Design review of a minibinder against a Bacillaceae nucleotidyltransferase family protein

The target is a nucleotidyltransferase family protein from Bacillaceae, with the sequence MLKHEADLIRFLRSDSWLMEMLEAVESESLPDAWVGAGVIRRLVSDRQTGRHTTERLDDVDVVCFDASDVSEEWEKAAERRLWLRLPQVPWSVKNQARMHHKNGLPPFRSTLDGVASFPETCTAVAVRLERGQLRLAAPYGVEALLNMTITPTPLYRSGEKHHIYRTRLREKSWKSEWPEVRE

The starting binder is MYKEKVKKLLKKGGGFLQEYLEEIEKDLEENKNLSIEEIKEKIAEFFTDIDEDSFEESLKEVGIKDKKERRKLYIGFKLYVTDLYLKRKKQ

Here is the predicted structure of the unmutated complex.
């Protein structure tokens, strides 16, 4: 059972499919590129519960930062390069340099600024490979992820954005596949 | 399997979904002699050219009401098409 960040890093590094994806992202030299929480959450959820995912029908989210080109065409071109390197991965590239307006926030300065603005602390987690070393970013820690618990990030704890958080809770996609998920 | 669900959907979905099936079948025939690298480029071109909004709308028209289910079907469609192209190189 994974209990701490160090356990999580060792576990993720042992997963060959995740490592192939991280290597592909690193090899394409995408600016400030990280793989988002979706694939991490699935791996952790299976490990913590003893279940096995039989079909991988979720996007593999790559979050990047390039303020010089915020077009959708840039994102699709990056997706194409990743697909050519590692086909049958459902890559989804999102440039965080164009995402701040959806939340009424100032422009982000990095990918991790964008990650820190996500609604749930378990979603505000990302990984990348850097010269053979796995780097984990978790601005609010990994405890919620490892305990399979949904908690809001600071931006979503109260005020007008809190209703967005509650609406996402009602969608219940993580809990529908793993009933152990707690709110 | 979502691949089999996608296959059935393309065969039974009517005009617009049938057009996707016809396009795939034509493309497979025209590209049956390509190298593996050429097939990879062709598949990448296909997924770049496909109109996700139109595919999404076709799923709504045949009664797939849940947005998350439609997203899974789209991903399954991409995986199904990729399998069709790559399996032709096993000969």
């Amino acid at each position: 059972m994974l209990k701490h960040e160090a356990d999580l890093i060792r576990f993720l590094r042992s997963d060959s499919w995740l490592m192939e994806m991280l290597e592909a992202v690193e090899s394409e030299s995408l600016p400030d590129a990280w793989v988002g929480a979706g694939v991490i959450r699935r791996l952790v959820s299976d490990r913590q519960t003893g279940r096995h995912t039989t079909e991988r029908l979720d996007d593999v989210d790559v979050v990047c930062f390039d303020a010089s080109d915020v077009s959708e065409e840039w994102e699709k071109a990056a997706e194409r390069r990743l697909w050519l390197r590692l086909p049958q991965v459902p890559w989804s590239v999102k440039n965080q340099a164009r995402m701040h307006h959806k939340n009424g926030l100032p422009p982000f300065r990095s990918t991790l600024d964008g990650v820190a603005s996500f609604p749930e602390t378990c979603t505000a987690v990302a990984v990348r490979l850097e010269r053979g070393q796995l780097r984990l970013a978790a601005p609010y820690g990994v405890e919620a992820l490892l305990n399979m618990t949904i908690t809001p990030t600071p931006l979503y704890r109260s005020g007008e954005k809190h209703h967005i958080y509650r609406t996402r809770l009602r969608e219940k996609s993580w809990k529908s596949e793993w009933p152990e998920v707690r709110e | 399997m979502y691949k089999e669900k996608v296959k059935k959907l393309l065969k039974k979905g009517g005009g617009f979904l049938q057009e996707y099936l016809e396009e795939i079948e034509k493309d497979l025939e025209e590209n049956k002699n390509l190298s593996i690298e050429e097939i990879k480029e062709k598949i990448a071109e296909f997924f770049t050219d496909i109109d996700e909004d139109s595919f999404e709308e076709s799923l709504k028209e045949v009664g797939i009401k849940d947005k998350k289910e439609r997203r899974k079907l789209y991903i399954g469609f991409k995986l199904y098409v990729t399998d069709l192209y790559l399996k032709r190189k096993k000969q």

All structures and binding effects here are computed rather than measured, and the predictions may be mistaken.

Step 1 is K40H+T48V, both in the binder's third helix. K40 rests on target P87, while T48 lies against target R80 and hydrogen-bonds to it. In terms of predicted binding, the pair is an improvement over the starting binder, and it becomes the working design. The binder settles into a new position, with H40 against target R80 and W83 and V48 making no steady contact. Binder I36 and T82 reach W83, while F47 leaves it. Histidine's flat ring may suit the arginine and tryptophan surfaces, but neither swap can be credited alone.

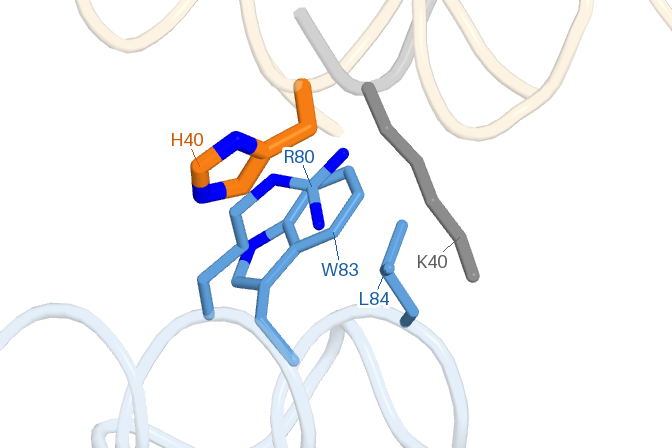
K40H beside target R80, W83 and L84, with the earlier binder laid onto the new pose, the old side chain gray, the new one orange and target residues blue. Throughout, dashed lines are the polar contacts of just the one model drawn; some don't hold up in repeat predictions, and the text doesn't count them.

Step 2 is F47N, at a third-helix position that now has no steady contact with the target. Under this swap, the interface is predicted to become stronger, and N47 is carried forward. The asparagine lies against target W83, and the binder moves again. H40 trades target R80 and W83 for P87, binder I43 also meets P87, and E41 returns to target L84. A smaller side chain may let the helix seat more comfortably beside the tryptophan.

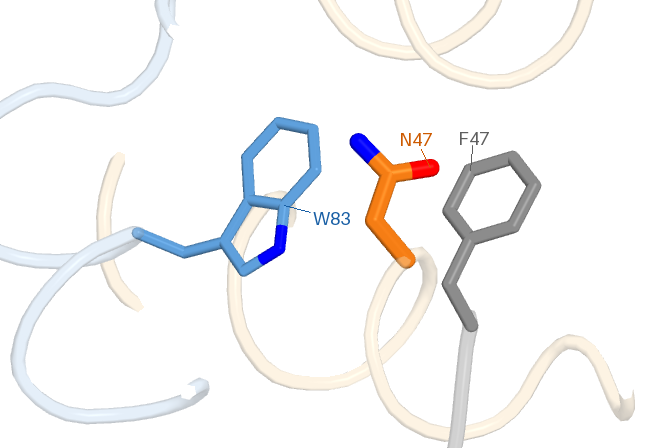
F47N beside target W83, with the earlier binder laid onto the new pose.

Step 3 is N47Q, which lengthens the amide touching target W83 by one carbon. Relative to the working design, it makes the modelled interaction stronger, and it is kept. Q47 still rests on W83. Binder V48 loses target K76 and W83, while K68, in the fifth helix, gains target K172 and a hydrogen bond to the backbone of E171. Glutamine generally suits a helix better than asparagine does, but the unchanged partner at position 47 leaves the gain largely unexplained.

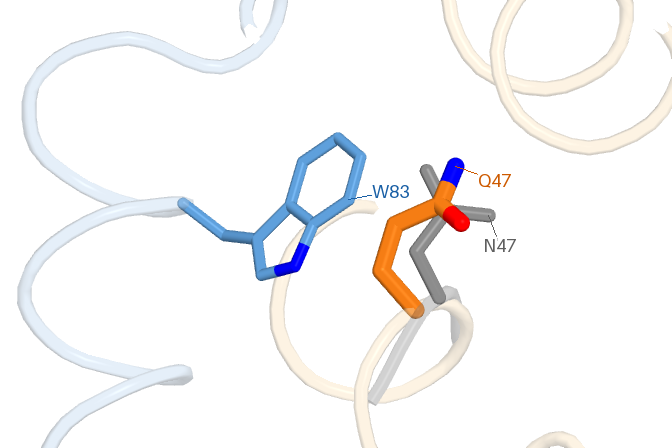
N47Q beside target W83.

Step 4 is I43L+Q47N. Binder I43 sits against target P87, and Q47 against target W83. The prediction is a large regression from the working design, so both swaps are dropped. N47 keeps the tryptophan contact, but L43 only grazes the proline. Leucine branches farther from the backbone than isoleucine and may fit the proline ring less well, although this step cannot separate that effect from the return to asparagine.

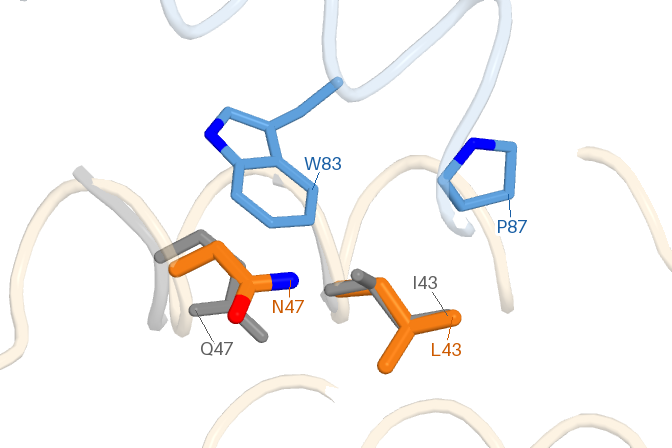
I43L+Q47N beside target W83 and P87.

Step 5 is Y2I+L73H+G76A+T82S. In the first helix, Y2 touches target L57 and makes a backbone hydrogen bond to target E55. In the fifth, L73 has no steady contact, G76 just brushes L57, and T82 lies against target P87 and Q88 while hydrogen-bonding to the backbone of P87. For predicted binding this set is an improvement, and all four swaps join the working design.

I2 and S82 keep the hydrogen bonds but shed the other contacts, and H73 stays clear of the target. Binder A76 and K5 now rest on L57, and binder L79 gains Q88, while K68 loses its hold on target E171 and K172. Alanine adds a methyl group against the leucine and favors a helix more than glycine does. That is a plausible contribution, though nothing isolates it.

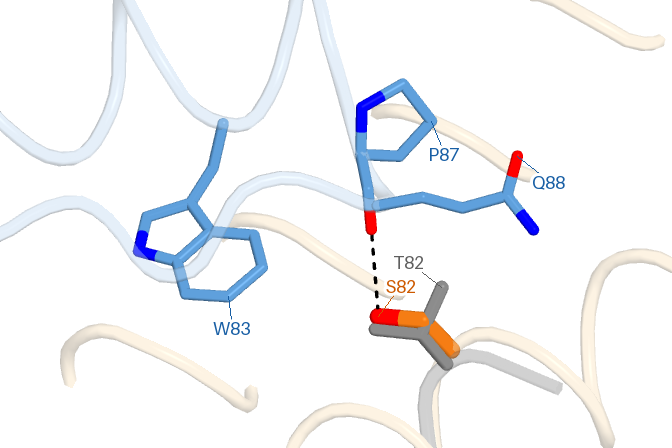
T82S beside target W83, P87 and Q88.

Step 6 is E45D, shortening a third-helix acid that has no steady target contact. With this swap, the interface is expected to become neither stronger nor weaker, and E45 stays. D45 forms a salt bridge with target R80, as does binder E41, and A44 also touches that arginine. Exposed charge pairs compete with water, which may be why the added contacts bring no clear benefit.

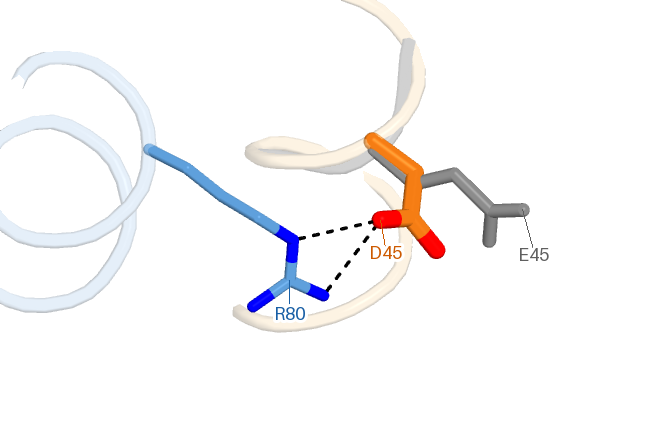
E45D beside target R80.

Step 7 is Q47N alone, shortening the side chain that lies on target W83. Relative to the working design, it leaves the predicted interaction about the same, and Q47 is retained. N47 holds the tryptophan contact, binder V48 and K78 join it there, and V48 also reaches target K76. Glutamine's earlier advantage therefore seems to depend on the surrounding sequence. This also points to I43L as the likelier cause of the loss in step 4, though the binder has changed since then.

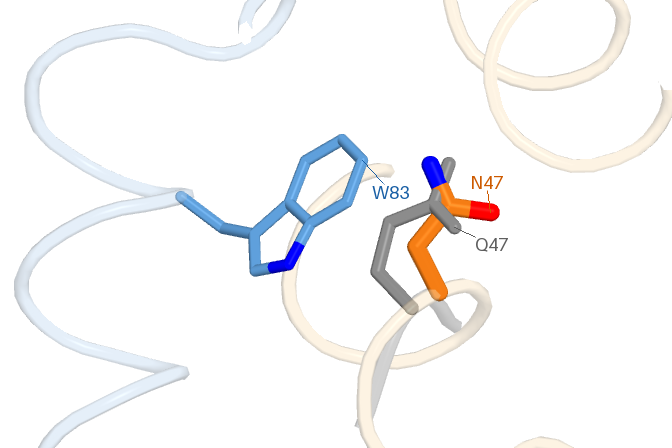
Q47N beside target W83.

Step 8 is M1H+I75V. M1, at the binder's N-terminus, makes a backbone hydrogen bond to target E55, and I75, in the fifth helix, touches target L57 and P90. The computed result is no real change from the working design, and neither swap is adopted. H1 keeps the hydrogen bond, as one might expect of a backbone contact. V75 keeps both partners and adds target D58, suggesting that either compact, branched hydrophobic residue fits here.

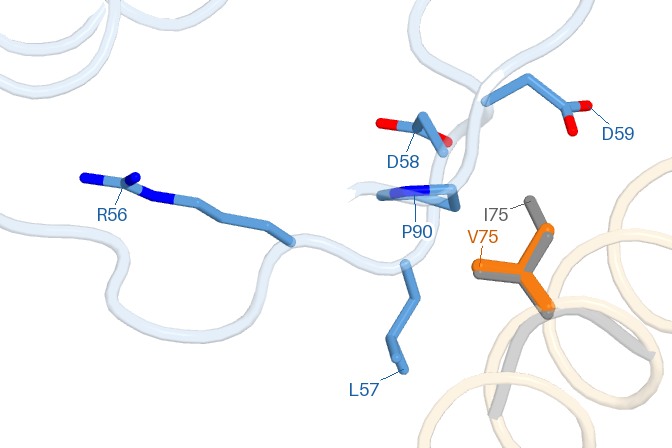
I75V beside target R56, L57, D58, D59 and P90.

Step 9 is I2Y+Q47R+K72H+A76V. Binder I2 bonds through its backbone to target E55, Q47 lies on target W83, and K72 and A76 both touch target L57, with K72 also forming a salt bridge to target E177. In predicted binding, this is a long way backward, and the working design stands. The variant has no reliably placed complex, so its contacts cannot be read. Valine may crowd L57, or arginine may sit poorly near the target's R80, but both are guesses.

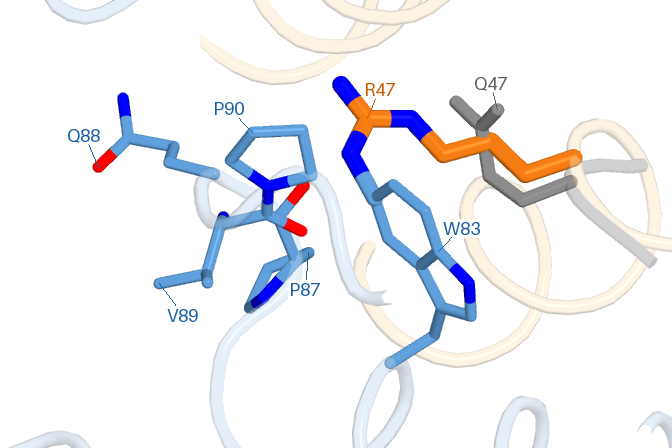
Q47R with target W83, P87, Q88, V89 and P90.

Step 10 is H40Y+A44L+A76G+K78F. Binder H40 touches target P87 and hydrogen-bonds to the backbone of target L84, and A44 nestles against target W83 and L84. A76 rests on target L57, while K78 only skims W83. Under these swaps, the modelled interface becomes weaker, and they are discarded. The binder is displaced, putting Y40 against target R80 and W83 and taking I43 off P87. L44 and F78 find no steady partner, and G76 keeps only a faint contact with L57. Leucine may be too large for the alanine's niche, although any of the four could contribute.

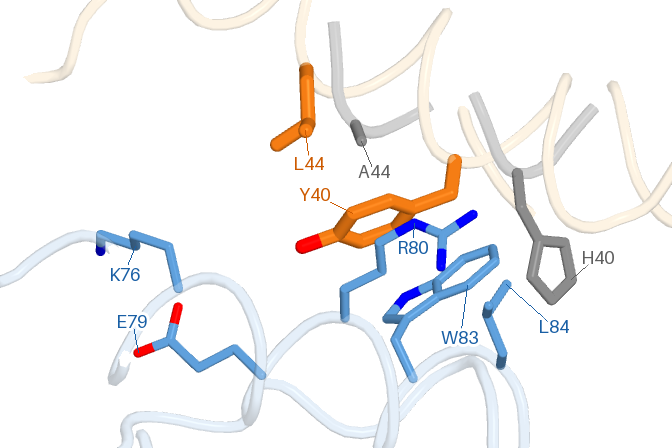
H40Y and A44L with target K76, E79, R80, W83 and L84, the earlier binder laid onto the new pose.

Step 11 is K68N+I75Y+K78M+L86S, all in the fifth helix. K68 touches target S173, I75 meets target L57 and P90, K78 skims target W83, and L86 lies on target Q88. Compared with the working design, the set makes the predicted interaction much weaker, and none of it is kept. No dependable binding arrangement emerges. Tyrosine could overfill a site that accepts isoleucine and valine, and serine offers Q88 less surface than leucine, but the cause is unresolved.

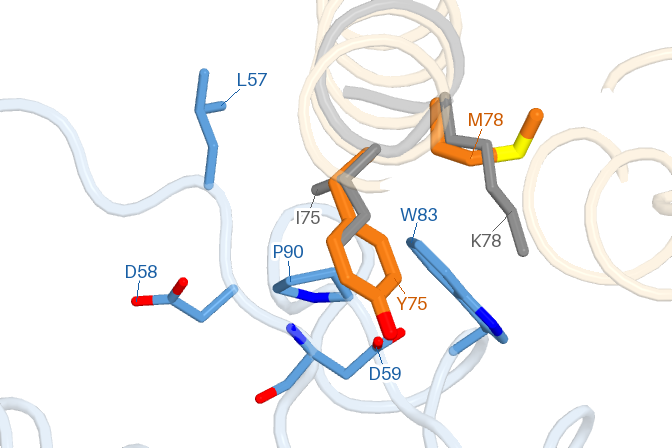
I75Y and K78M with target L57, D58, D59, W83 and P90, the variant laid onto the earlier design's pose.

Step 12 is I2Q+E41L+I43W+Q47M. Binder I2 makes its backbone bond to target E55, while E41, I43 and Q47 touch target L84, P87 and W83 respectively. The prediction is a large regression, leaving the working design in place. L41 and M47 keep their partners, W43 spans W83 and P87, and Q2 gives up E55 for a slight contact with target Q88. Binder H40 loses its hydrogen bond to L84, and A44 comes off W83. The bulky tryptophan may push its neighbors out of place, which would fit a preference for isoleucine at 43 without proving it.

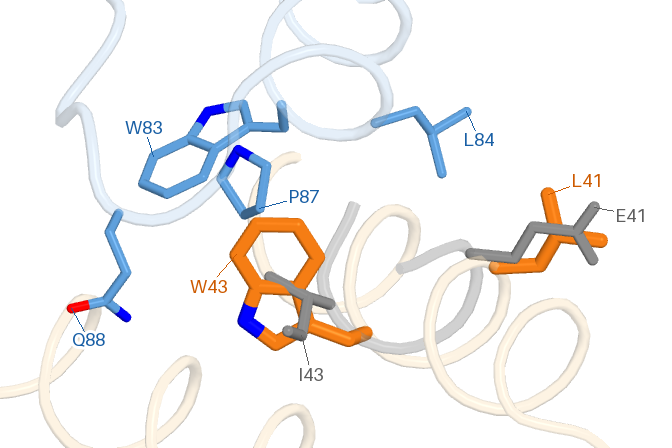
I43W and E41L beside target W83, L84, P87 and Q88.

Step 13 is K78H, at the fifth-helix lysine that only skims target W83. In terms of predicted binding, it is a setback, and K78 stays. H78 makes fuller contact with W83, and binder A44 gains target R80. These added contacts do not explain the decline. Lysine's charge, flexibility or greater preference for a helix may matter more than a ring against the tryptophan.

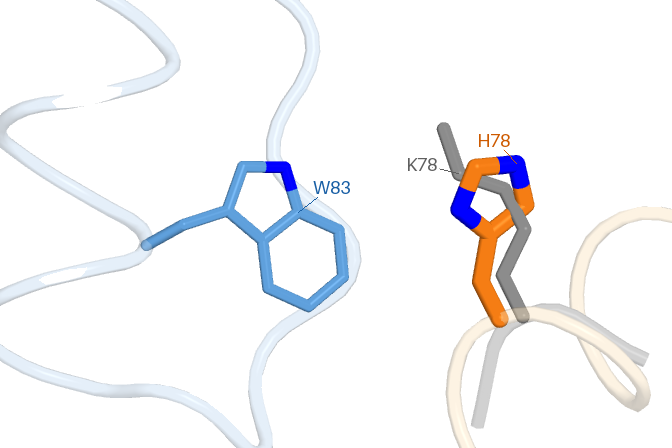
K78H beside target W83.

Step 14 is H40Y+V48I+R71Q+S82G. Binder H40 and S82 hydrogen-bond to the backbone of target L84 and P87 respectively, and H40 also touches P87. V48 lies against target E79 and R80, and R71 forms a salt bridge with target D59. With these swaps, the interface is predicted to become far weaker, and the set is rejected. Y40 touches L84 and P87 without the hydrogen bond, I48 keeps only R80, Q71 replaces the salt bridge with a neutral hydrogen bond, and G82 merely brushes target Q88. Losing or weakening these polar anchors together probably costs more than the remaining contacts repay.

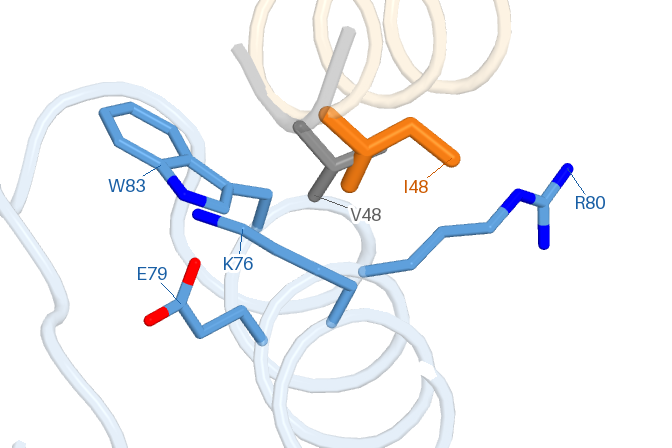
V48I beside target K76, E79, R80 and W83.

Step 15 is K72N, in the fifth helix, where the lysine touches target L57 and forms a salt bridge with target E177. Relative to the working design, the computed interaction is neither stronger nor weaker, and K72 remains. N72 keeps the leucine contact and loses the salt bridge, so that charge pair appears dispensable.

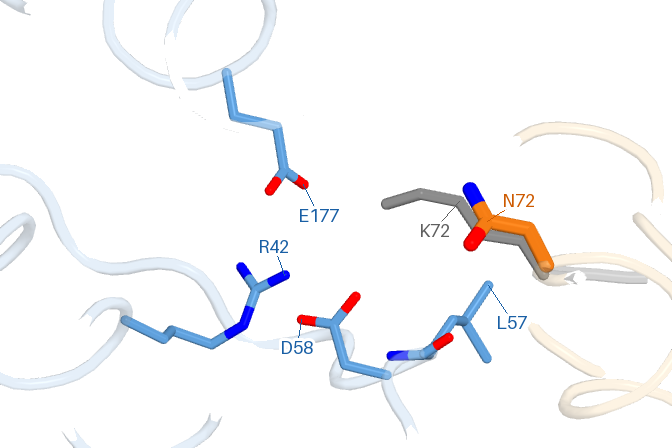
K72N with target R42, L57, D58 and E177.

Step 16 is A44E, at the third-helix alanine tucked against target W83 and L84. The predicted outcome is a large regression, and the swap is dropped. E44 has no steady target contact, and the binder shifts. H40 leaves target L84 and P87 for R80 and W83, and binder E41 loses L84. This lone swap suggests that a larger, charged side chain cannot fit the snug hydrophobic site. Leucine also lost contact here in step 10, so size may matter as well as charge.

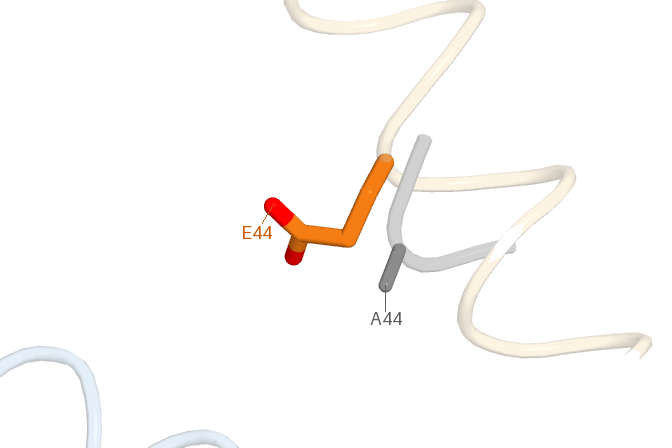
A44E, with the earlier binder laid onto the new pose and no target residue near enough to be drawn.

The best design overall is the one from step 5, carrying Y2I+K40H+F47Q+T48V+L73H+G76A+T82S. It is predicted to bind far better than the starting binder, and its modelled interface is a confident one. Its sequence is MIKEKVKKLLKKGGGFLQEYLEEIEKDLEENKNLSIEEIHEKIAEFQVDIDEDSFEESLKEVGIKDKKERRKHYIAFKLYVSDLYLKRKKQ

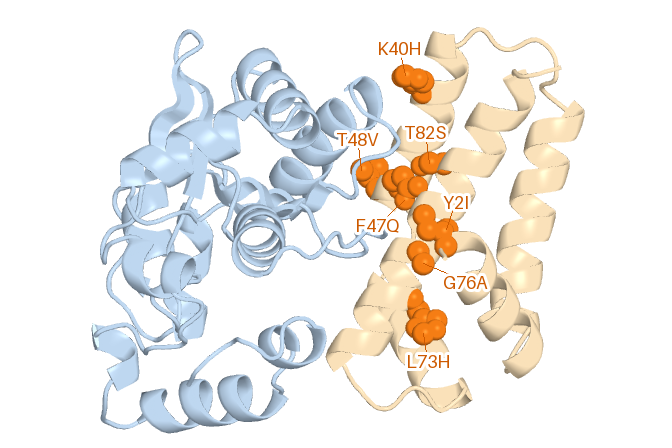
The whole final complex, with the target pale blue, the binder pale orange and the side chains that differ from the start as orange spheres.

The predictions favor a binder that covers two neighboring regions of this target with closely fitting side chains. Against target W83, L84 and P87, the binder's third helix does best with alanine at 44 and an amide at 47, where glutamine or asparagine can serve. Isoleucine at 43, histidine at 40 and valine at 48 complete that face, though the support for them comes from combined swaps.

Against target L57 and P90, the predictions favor isoleucine or valine at binder position 75 and, more tentatively, alanine at 76. Binder L79, D83 and L86 meet target Q88. The polar contacts worth preserving appear to be binder R71 with target D59, and binder H40 and S82 with the backbone of target L84 and P87, although none is tested alone.

The clearest swaps to avoid are glutamate at binder position 44 and histidine at 78. Leucine or tryptophan at 43, leucine at 44, and tyrosine at 40 or 75 are suspect, since they appear only in combinations predicted to bind worse. Adding salt bridges to target R80 or removing the one to target E177 changes little, so the predictions favor attention to fit over adding charge pairs at the edges.